Designing an antibody Fv against ribosomal protein eL22

Target, large ribosomal subunit protein eL22 from Hemiselmis andersenii: MPPVKKGAPVKGKAGQKGKKSTLKFYLDCTTAETDSILDVSNFEKYLKENIKVMGKAGNLGDAVVVGKEKSKITVTSEMAFSKRYLKYLAKKYLKKHQMRDFLRVVSTNKSTYELKYYHIEQNDADEDSE

Starting Fv and first baseline, with heavy (HC) and light (LC) chains each numbered sequentially: VH: QVQLQHSGGGLEQPGGSLRISCAASGFTFSDYSMSWVRQAPGKGLQWVSTISSSGGYTHYADSVRGRFTVSRDTSKNMVYLQMNSLRVEDTALYYCVKDQFLLFFWGQGTLVTVSS VL: DIQMTQSPATLSVSPGETVTLSCRASQSVKIFVAWYRHKAGQAPMILVSGASKRRSGAPARFSGSGYGTEFTLTITSLQSEDFAVYYCLQKYKGRTTFGQGTKVEVK

Computed backbone of the complex, before any changes:
Amino acid sequence: MPPVKKGAPVKGKAGQKGKKSTLKFYLDCTTAETDSILDVSNFEKYLKENIKVMGKAGNLGDAVVVGKEKSKITVTSEMAFSKRYLKYLAKKYLKKHQMRDFLRVVSTNKSTYELKYYHIEQNDADEDSE
Amino acid sequence: QVQLQHSGGGLEQPGGSLRISCAASGFTFSDYSMSWVRQAPGKGLQWVSTISSSGGYTHYADSVRGRFTVSRDTSKNMVYLQMNSLRVEDTALYYCVKDQFLLFFWGQGTLVTVSS
Amino acid sequence: DIQMTQSPATLSVSPGETVTLSCRASQSVKIFVAWYRHKAGQAPMILVSGASKRRSGAPARFSGSGYGTEFTLTITSLQSEDFAVYYCLQKYKGRTTFGQGTKVEVK
């Protein structure tokens, strides 16, 4: 969590009383879901079952919330949670379902990974461009 | 280790109905899509239907759409294919398949014969 | 349904030869194509997925290529177990279609 450097209201000052910041990450499955090659609800379930909190999988409590906004899976965390951990779990899911031949997990901004096809255009992109 | 036990095949007349089923074991059933693939005598393989792991999405070959219904019962590890308005061309050995996208794990199949 | 058309229907060749099998889709299926070898009395064996990625367990003599509507499987130095029926299949938008098969038989 970054500390608040000054009292300026980035709107984050209101309602925040020195508590840790909320982390939110996205896993954009739009292309794969639109093409019906990936079941996003199954993927969401996988993440709920496999994210470890305090070393234990399957019980997220209040610490981590996995949800879905259309074709994007959301992971909201009140605890330390790395974006790279989400990438690791996504790759593990794709391997389990024999999709690593087709799909890459590509960072598209600070908070978002996207599932992209292996393609000539995709082959020019750095997989770890975050 | 994947085991897919078929049942329900048999002889039926054109226009009739038949339900075939498949009991799955040796893997976490609720994690995977299941498909039906058939092979008519002397012919190649033909995909029939797929049901997603959640059961929320089903897909059908055009030749069976509107006549066949795929379903699953996760509590019993069962996949079903309800075949209505049967035609002679539906005669085939029907395979239940664990569907890992393009990688299939096959059962032994059950024979469905449609003849007058 | 997307049609997958294989050619030739039958190929008569000698062991040790190199062959190329073709598969054409009626519309683009991007890279969502696999190749299977099917020997009588056995389950089909996957050789290539993603149009060009050889699967673990498939011999190195198999290679695939293609994108969109045109796909090929090349077998270098045919072995005795390669005399079988070969299927291409696609799974674009959740719908699977097999080609009609190419029978590779001994000359």

All structures and effects on binding here are computed from a model's view of the interface, not measured.

1. HC Asp31 forms a salt bridge with target Lys96, HC Tyr32 rests against target His97, and HC Ser52 grazes target Asp39. What do HC D31E, Y32K and S52T do together? Prediction: The design ranks worse. Glu31 keeps the bridge, Lys32 hydrogen-bonds to the Lys96 backbone, and Thr52 bonds to Asp39. These bonds may not repay the lost aromatic contact with His97.

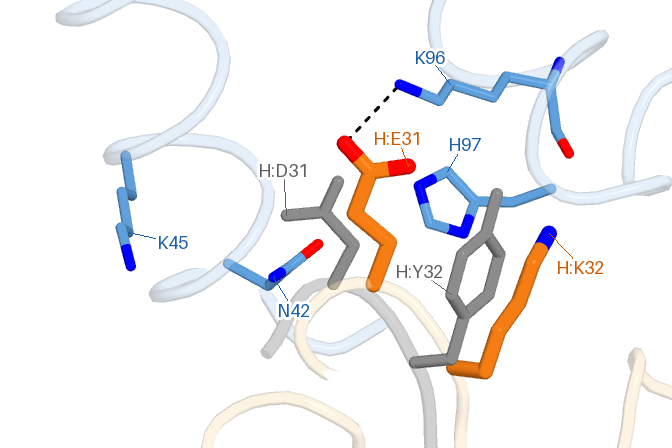
HC D31E and Y32K near target Lys96 and His97, with old side chains gray, new ones orange and target residues blue. Each close-up shows one of several predicted models, with close polar atoms joined by dashes; the discussion ignores those that don't recur across predictions.

2. HC Ser54 hydrogen-bonds to target Asp39, while HC Gln100 bonds to the target's Lys96 backbone and lies against Gln98. How do HC S54L and Q100F fare? Prediction: They are predicted to impair binding, and the model cannot place the Fv reliably. Neither hydrophobic side chain can form its predecessor's hydrogen bond, so either could be responsible.

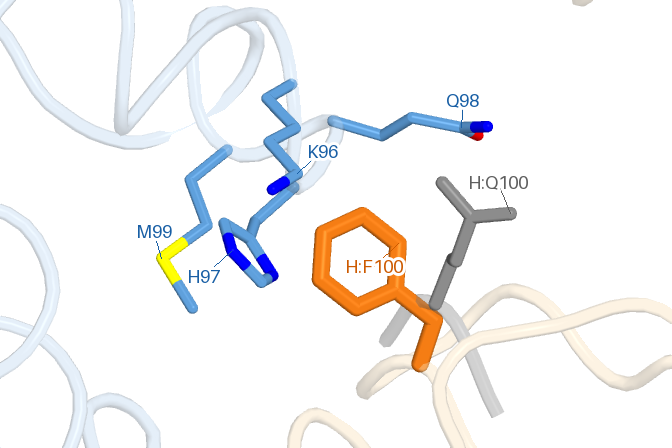
HC Q100F beside target Lys96, His97 and Gln98.

3. HC Phe101 sits against target Ile37 and Phe102. LC Arg55 hydrogen-bonds to target Gln98 and pairs with Asp101. What follows from HC F101Y with LC R55K? Prediction: The ranking is about the same, and the baseline stays. Both replacements keep these contacts, suggesting that an aromatic ring and a positive charge matter more here than the exact residues.

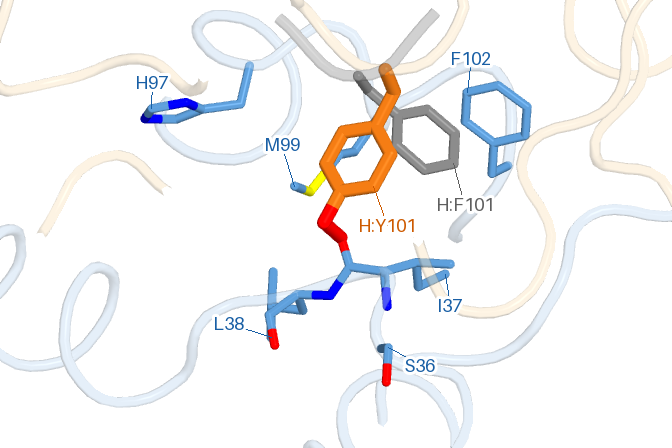
HC F101Y beside target Ile37 and Phe102.

4. HC Ser53 hydrogen-bonds to target Asp39 and Asn42. LC Lys93 touches target Asp35, and their backbones share a hydrogen bond. What is the effect of HC S53G and LC K93I? Prediction: Binding is expected to change little, so neither is kept. Ile93 preserves the backbone bond, which needs no particular side chain. Gly53 gives up the serine's bonds, but a new backbone bond between HC Ser30 and Asn42 may compensate.

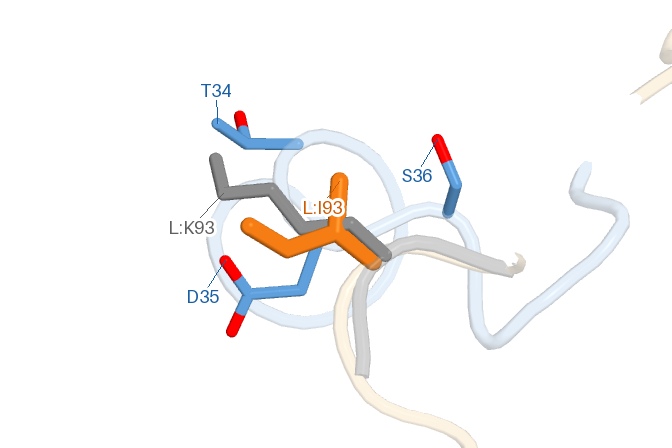
LC K93I beside target Asp35.

5. HC Ser52 skims target Asp39, LC Ile31 contacts target Phe102, and LC Gly94 brushes target Asp35 and Ser36. Where does HC S52E with LC I31L and G94H rank? Prediction: It is roughly level with the baseline, which stands. Leu31 also reaches target Tyr117 and His94 hydrogen-bonds to Ser36, but Glu52 brings negative charge near Asp39. Gains and costs may cancel.

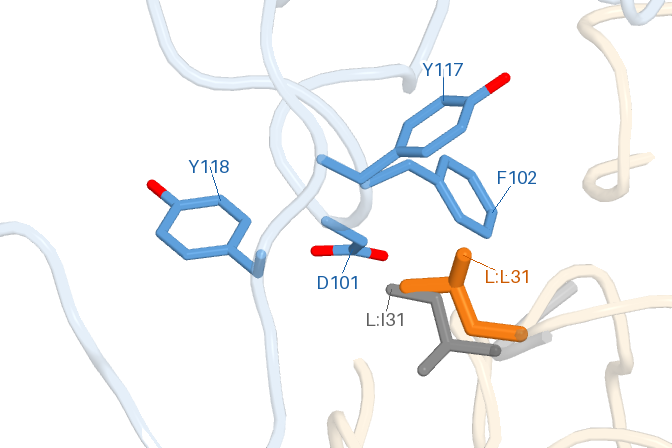
LC I31L near target Phe102 and Tyr117.

6. HC Tyr32 leans on target His97, and HC Ser53 bonds to target Asp39 and Asn42. What happens with HC Y32W and S53Y? Prediction: The pair ranks lower, with no dependable bound arrangement. Glycine was tolerated at HC 53 in design 4, so crowding by the larger rings seems likelier than lost hydrogen bonds alone.

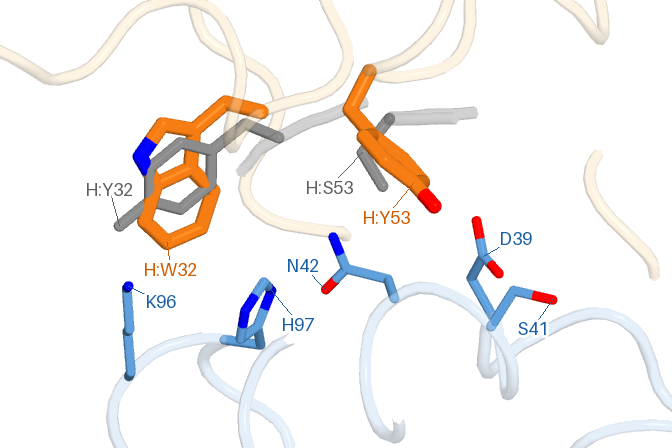
HC S53Y and Y32W near target Asp39, Asn42 and His97.

7. HC Gln100 meets the target's Lys96 backbone and Gln98. LC Lys30 forms a salt bridge with target Asp35 and touches Tyr117. What comes of HC Q100N and LC K30R? Prediction: They are predicted to improve binding, and both enter the baseline. Asn100 keeps the glutamine's contacts and adds His97, while Arg30 stays on Tyr117 but loses the bridge. The shorter amide may fit more snugly, though its effect is not isolated.

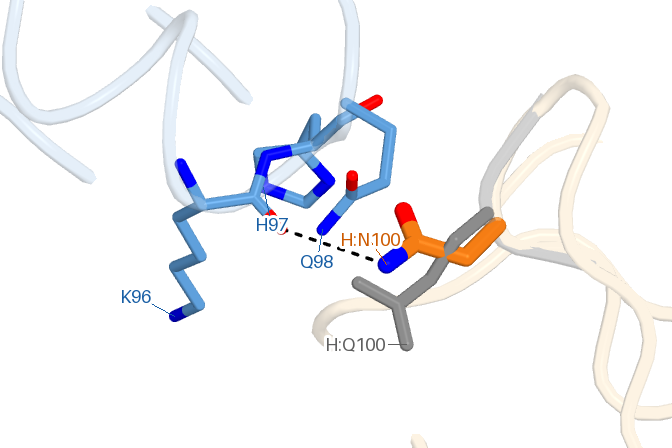
HC Q100N beside target Lys96, His97 and Gln98.

8. HC Ser54 bonds to target Asp39 through both backbone and side chain. LC Tyr92 now only grazes target Asp35, while LC Lys93 keeps its backbone bond there. How does HC S54K with LC Y92V and K93Q compare? Prediction: It ranks far worse, and its placement on the target is uncertain. Lysine might seem to suit Asp39, but could be too long for this spot. The LC changes may also disturb the loop beside Asp35.

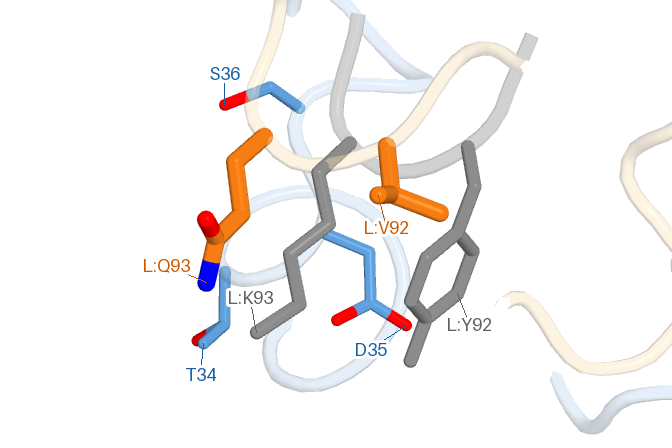
LC K93Q and Y92V near target Asp35.

9. HC Tyr32 contacts target His97, and LC Phe32 nestles against target Ile37, Phe102 and Tyr117. What do HC Y32L and LC F32Y do? Prediction: Binding is predicted to weaken. HC Leu32 hardly reaches His97, LC Tyr32 loses Ile37, and HC Asn100 loses its bond to the Lys96 backbone. The original rings probably fit these surfaces more closely.

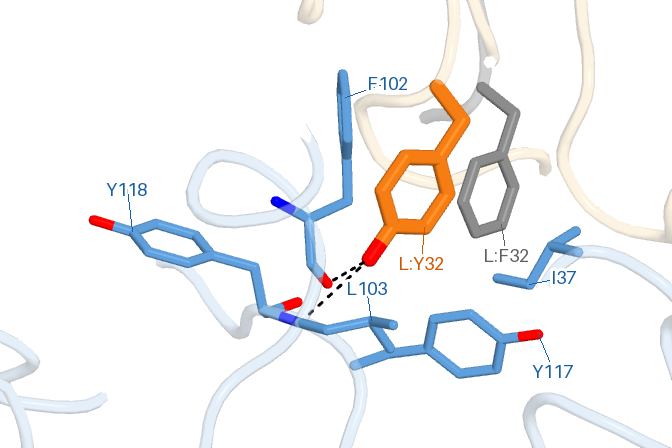
LC F32Y among target Ile37, Phe102 and Tyr117.

10. HC Tyr57 hydrogen-bonds to target Glu33 and lies against it and Asp39. LC Ile31 touches target Phe102. What results from HC Y57R and LC I31N? Prediction: The design ranks far higher and becomes the baseline. Arg57 bonds to the Glu33 backbone and to target Ser36, while Asn31 keeps the Phe102 contact. A long, positive hydrogen-bond donor plausibly suits this acidic stretch, although Asn31 may share the credit.

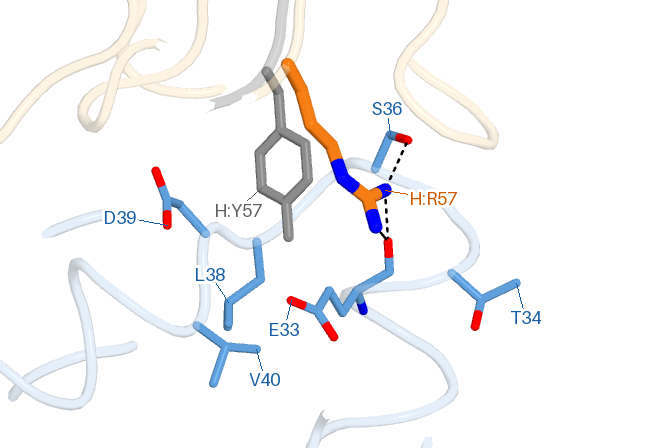
HC Y57R near target Glu33, Ser36 and Asp39.

11. HC Asp31 now forms salt bridges with target Lys45 and Lys96, HC Ser54 bonds to target Asp39, and LC Gly50 skims target Phe102. What about HC D31S and S54G with LC G50I? Prediction: They are predicted to diminish binding greatly. Ser31 loses the bridges, and Gly54 keeps only its backbone bond. Ile50 presses on Phe102, the Fv shifts, and HC Asn100 exchanges its previous contacts for a bond to the target's His97 backbone. Lost charge pairing and added bulk could both contribute.

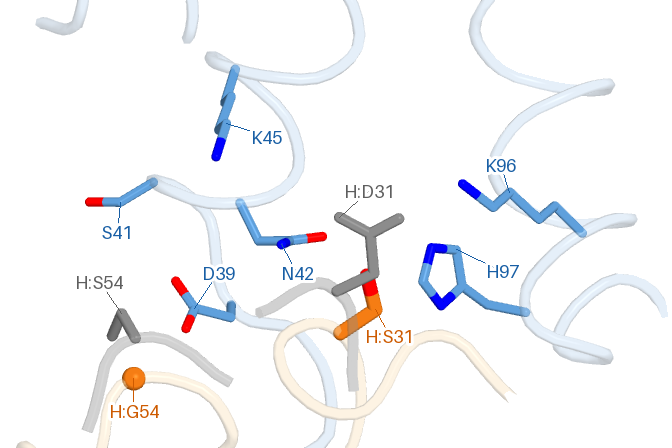
HC D31S and S54G near target Asp39, Lys45 and Lys96.

12. HC Ser54 hydrogen-bonds to target Asp39, whereas HC Asp99 and LC Tyr92 have no lasting contact with the target in this baseline. How do HC S54D and D99E with LC Y92S fare? Prediction: The design ranks better, and all three changes carry forward. Asp54 sits near the like-charged Asp39, Glu99 makes no stable contact, and Ser92 just brushes target Asp35. HC Asp31 gains a backbone bond to target Asn42, but the contacts do not clearly explain the improvement.

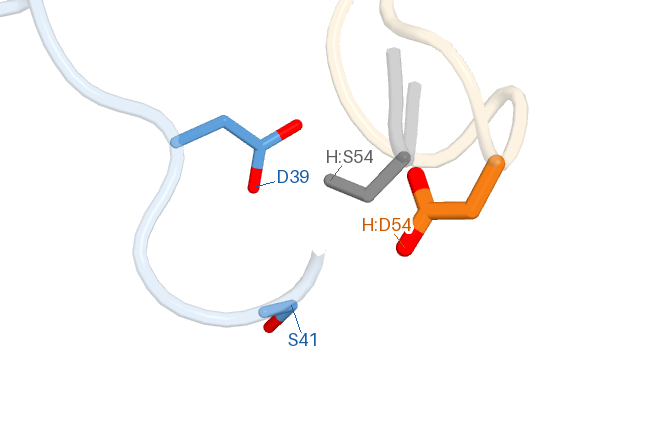
HC S54D beside target Asp39 and Ser41.

13. LC Asn31 touches target Phe102, and LC Phe32 contacts target Ile37, Phe102 and Tyr117. What is the effect of LC N31G and F32Y? Prediction: The pair ranks much lower, and the model finds no convincing complex. Glycine may loosen the loop, and tyrosine's hydroxyl may suit this hydrophobic patch poorly. F32Y also featured in design 9, though it is never tried alone.

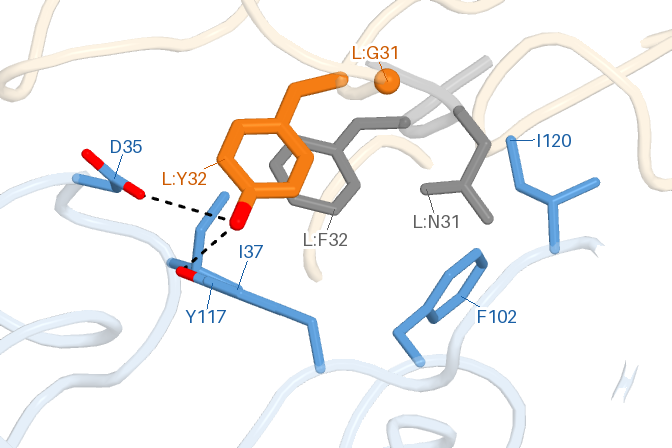
LC F32Y and N31G near target Ile37, Phe102 and Tyr117.

14. HC Arg57 now forms a salt bridge with target Asp39, and HC Phe101 lies against target Ile37, Met99 and Phe102. What do HC R57D and F101K do? Prediction: Binding is predicted to weaken sharply, with no trustworthy placement of the Fv. Asp57 would face a like charge, and Lys101 would bring charge into a hydrophobic patch. Either could account for the drop.

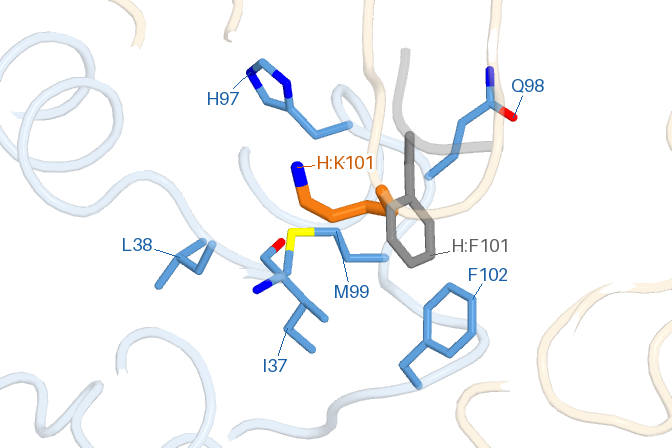
HC F101K near target Ile37, Met99 and Phe102.

Design 12 is the best overall, ranking far above the start with a confidently modelled interface. It carries HC S54D, Y57R, D99E and Q100N, and LC K30R, I31N and Y92S.

Its sequence: VH: QVQLQHSGGGLEQPGGSLRISCAASGFTFSDYSMSWVRQAPGKGLQWVSTISSDGGRTHYADSVRGRFTVSRDTSKNMVYLQMNSLRVEDTALYYCVKENFLLFFWGQGTLVTVSS VL: DIQMTQSPATLSVSPGETVTLSCRASQSVRNFVAWYRHKAGQAPMILVSGASKRRSGAPARFSGSGYGTEFTLTITSLQSEDFAVYYCLQKSKGRTTFGQGTKVEVK

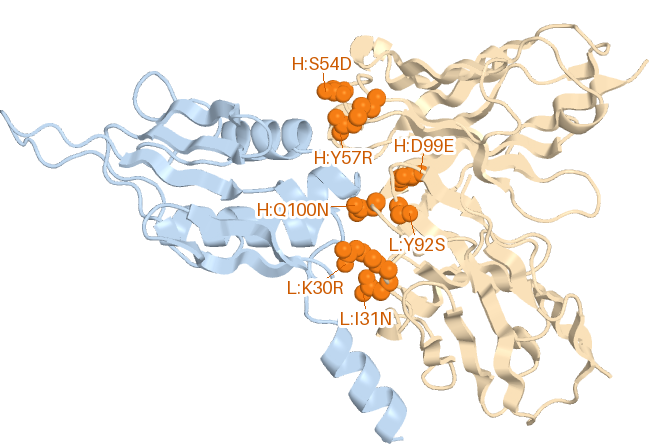
The final complex, with the target pale blue, the binder pale orange and side chains that differ from the start as orange spheres.

The predictions favor aromatic rings against the target's hydrophobic patch around Ile37 and Phe102: phenylalanine or tyrosine at HC 101, and phenylalanine at LC 32. Near target Lys45, Lys96, His97 and Gln98, they favor aspartate at HC 31, tyrosine at HC 32 and a short amide at HC 100. The target's acidic residues appear to suit positive partners, with arginine at HC 57 for Asp39 and arginine or lysine at LC 55 for Asp101. LC 93 holds target Asp35 through its backbone and tolerates isoleucine.

The predictions disfavor bulky residues at HC 53 and 54, the replacements tried at either chain's position 32, charge at HC 101, and loss of the charge pairing at HC 31 or 57. Because every design combines changes, these preferences remain inferences.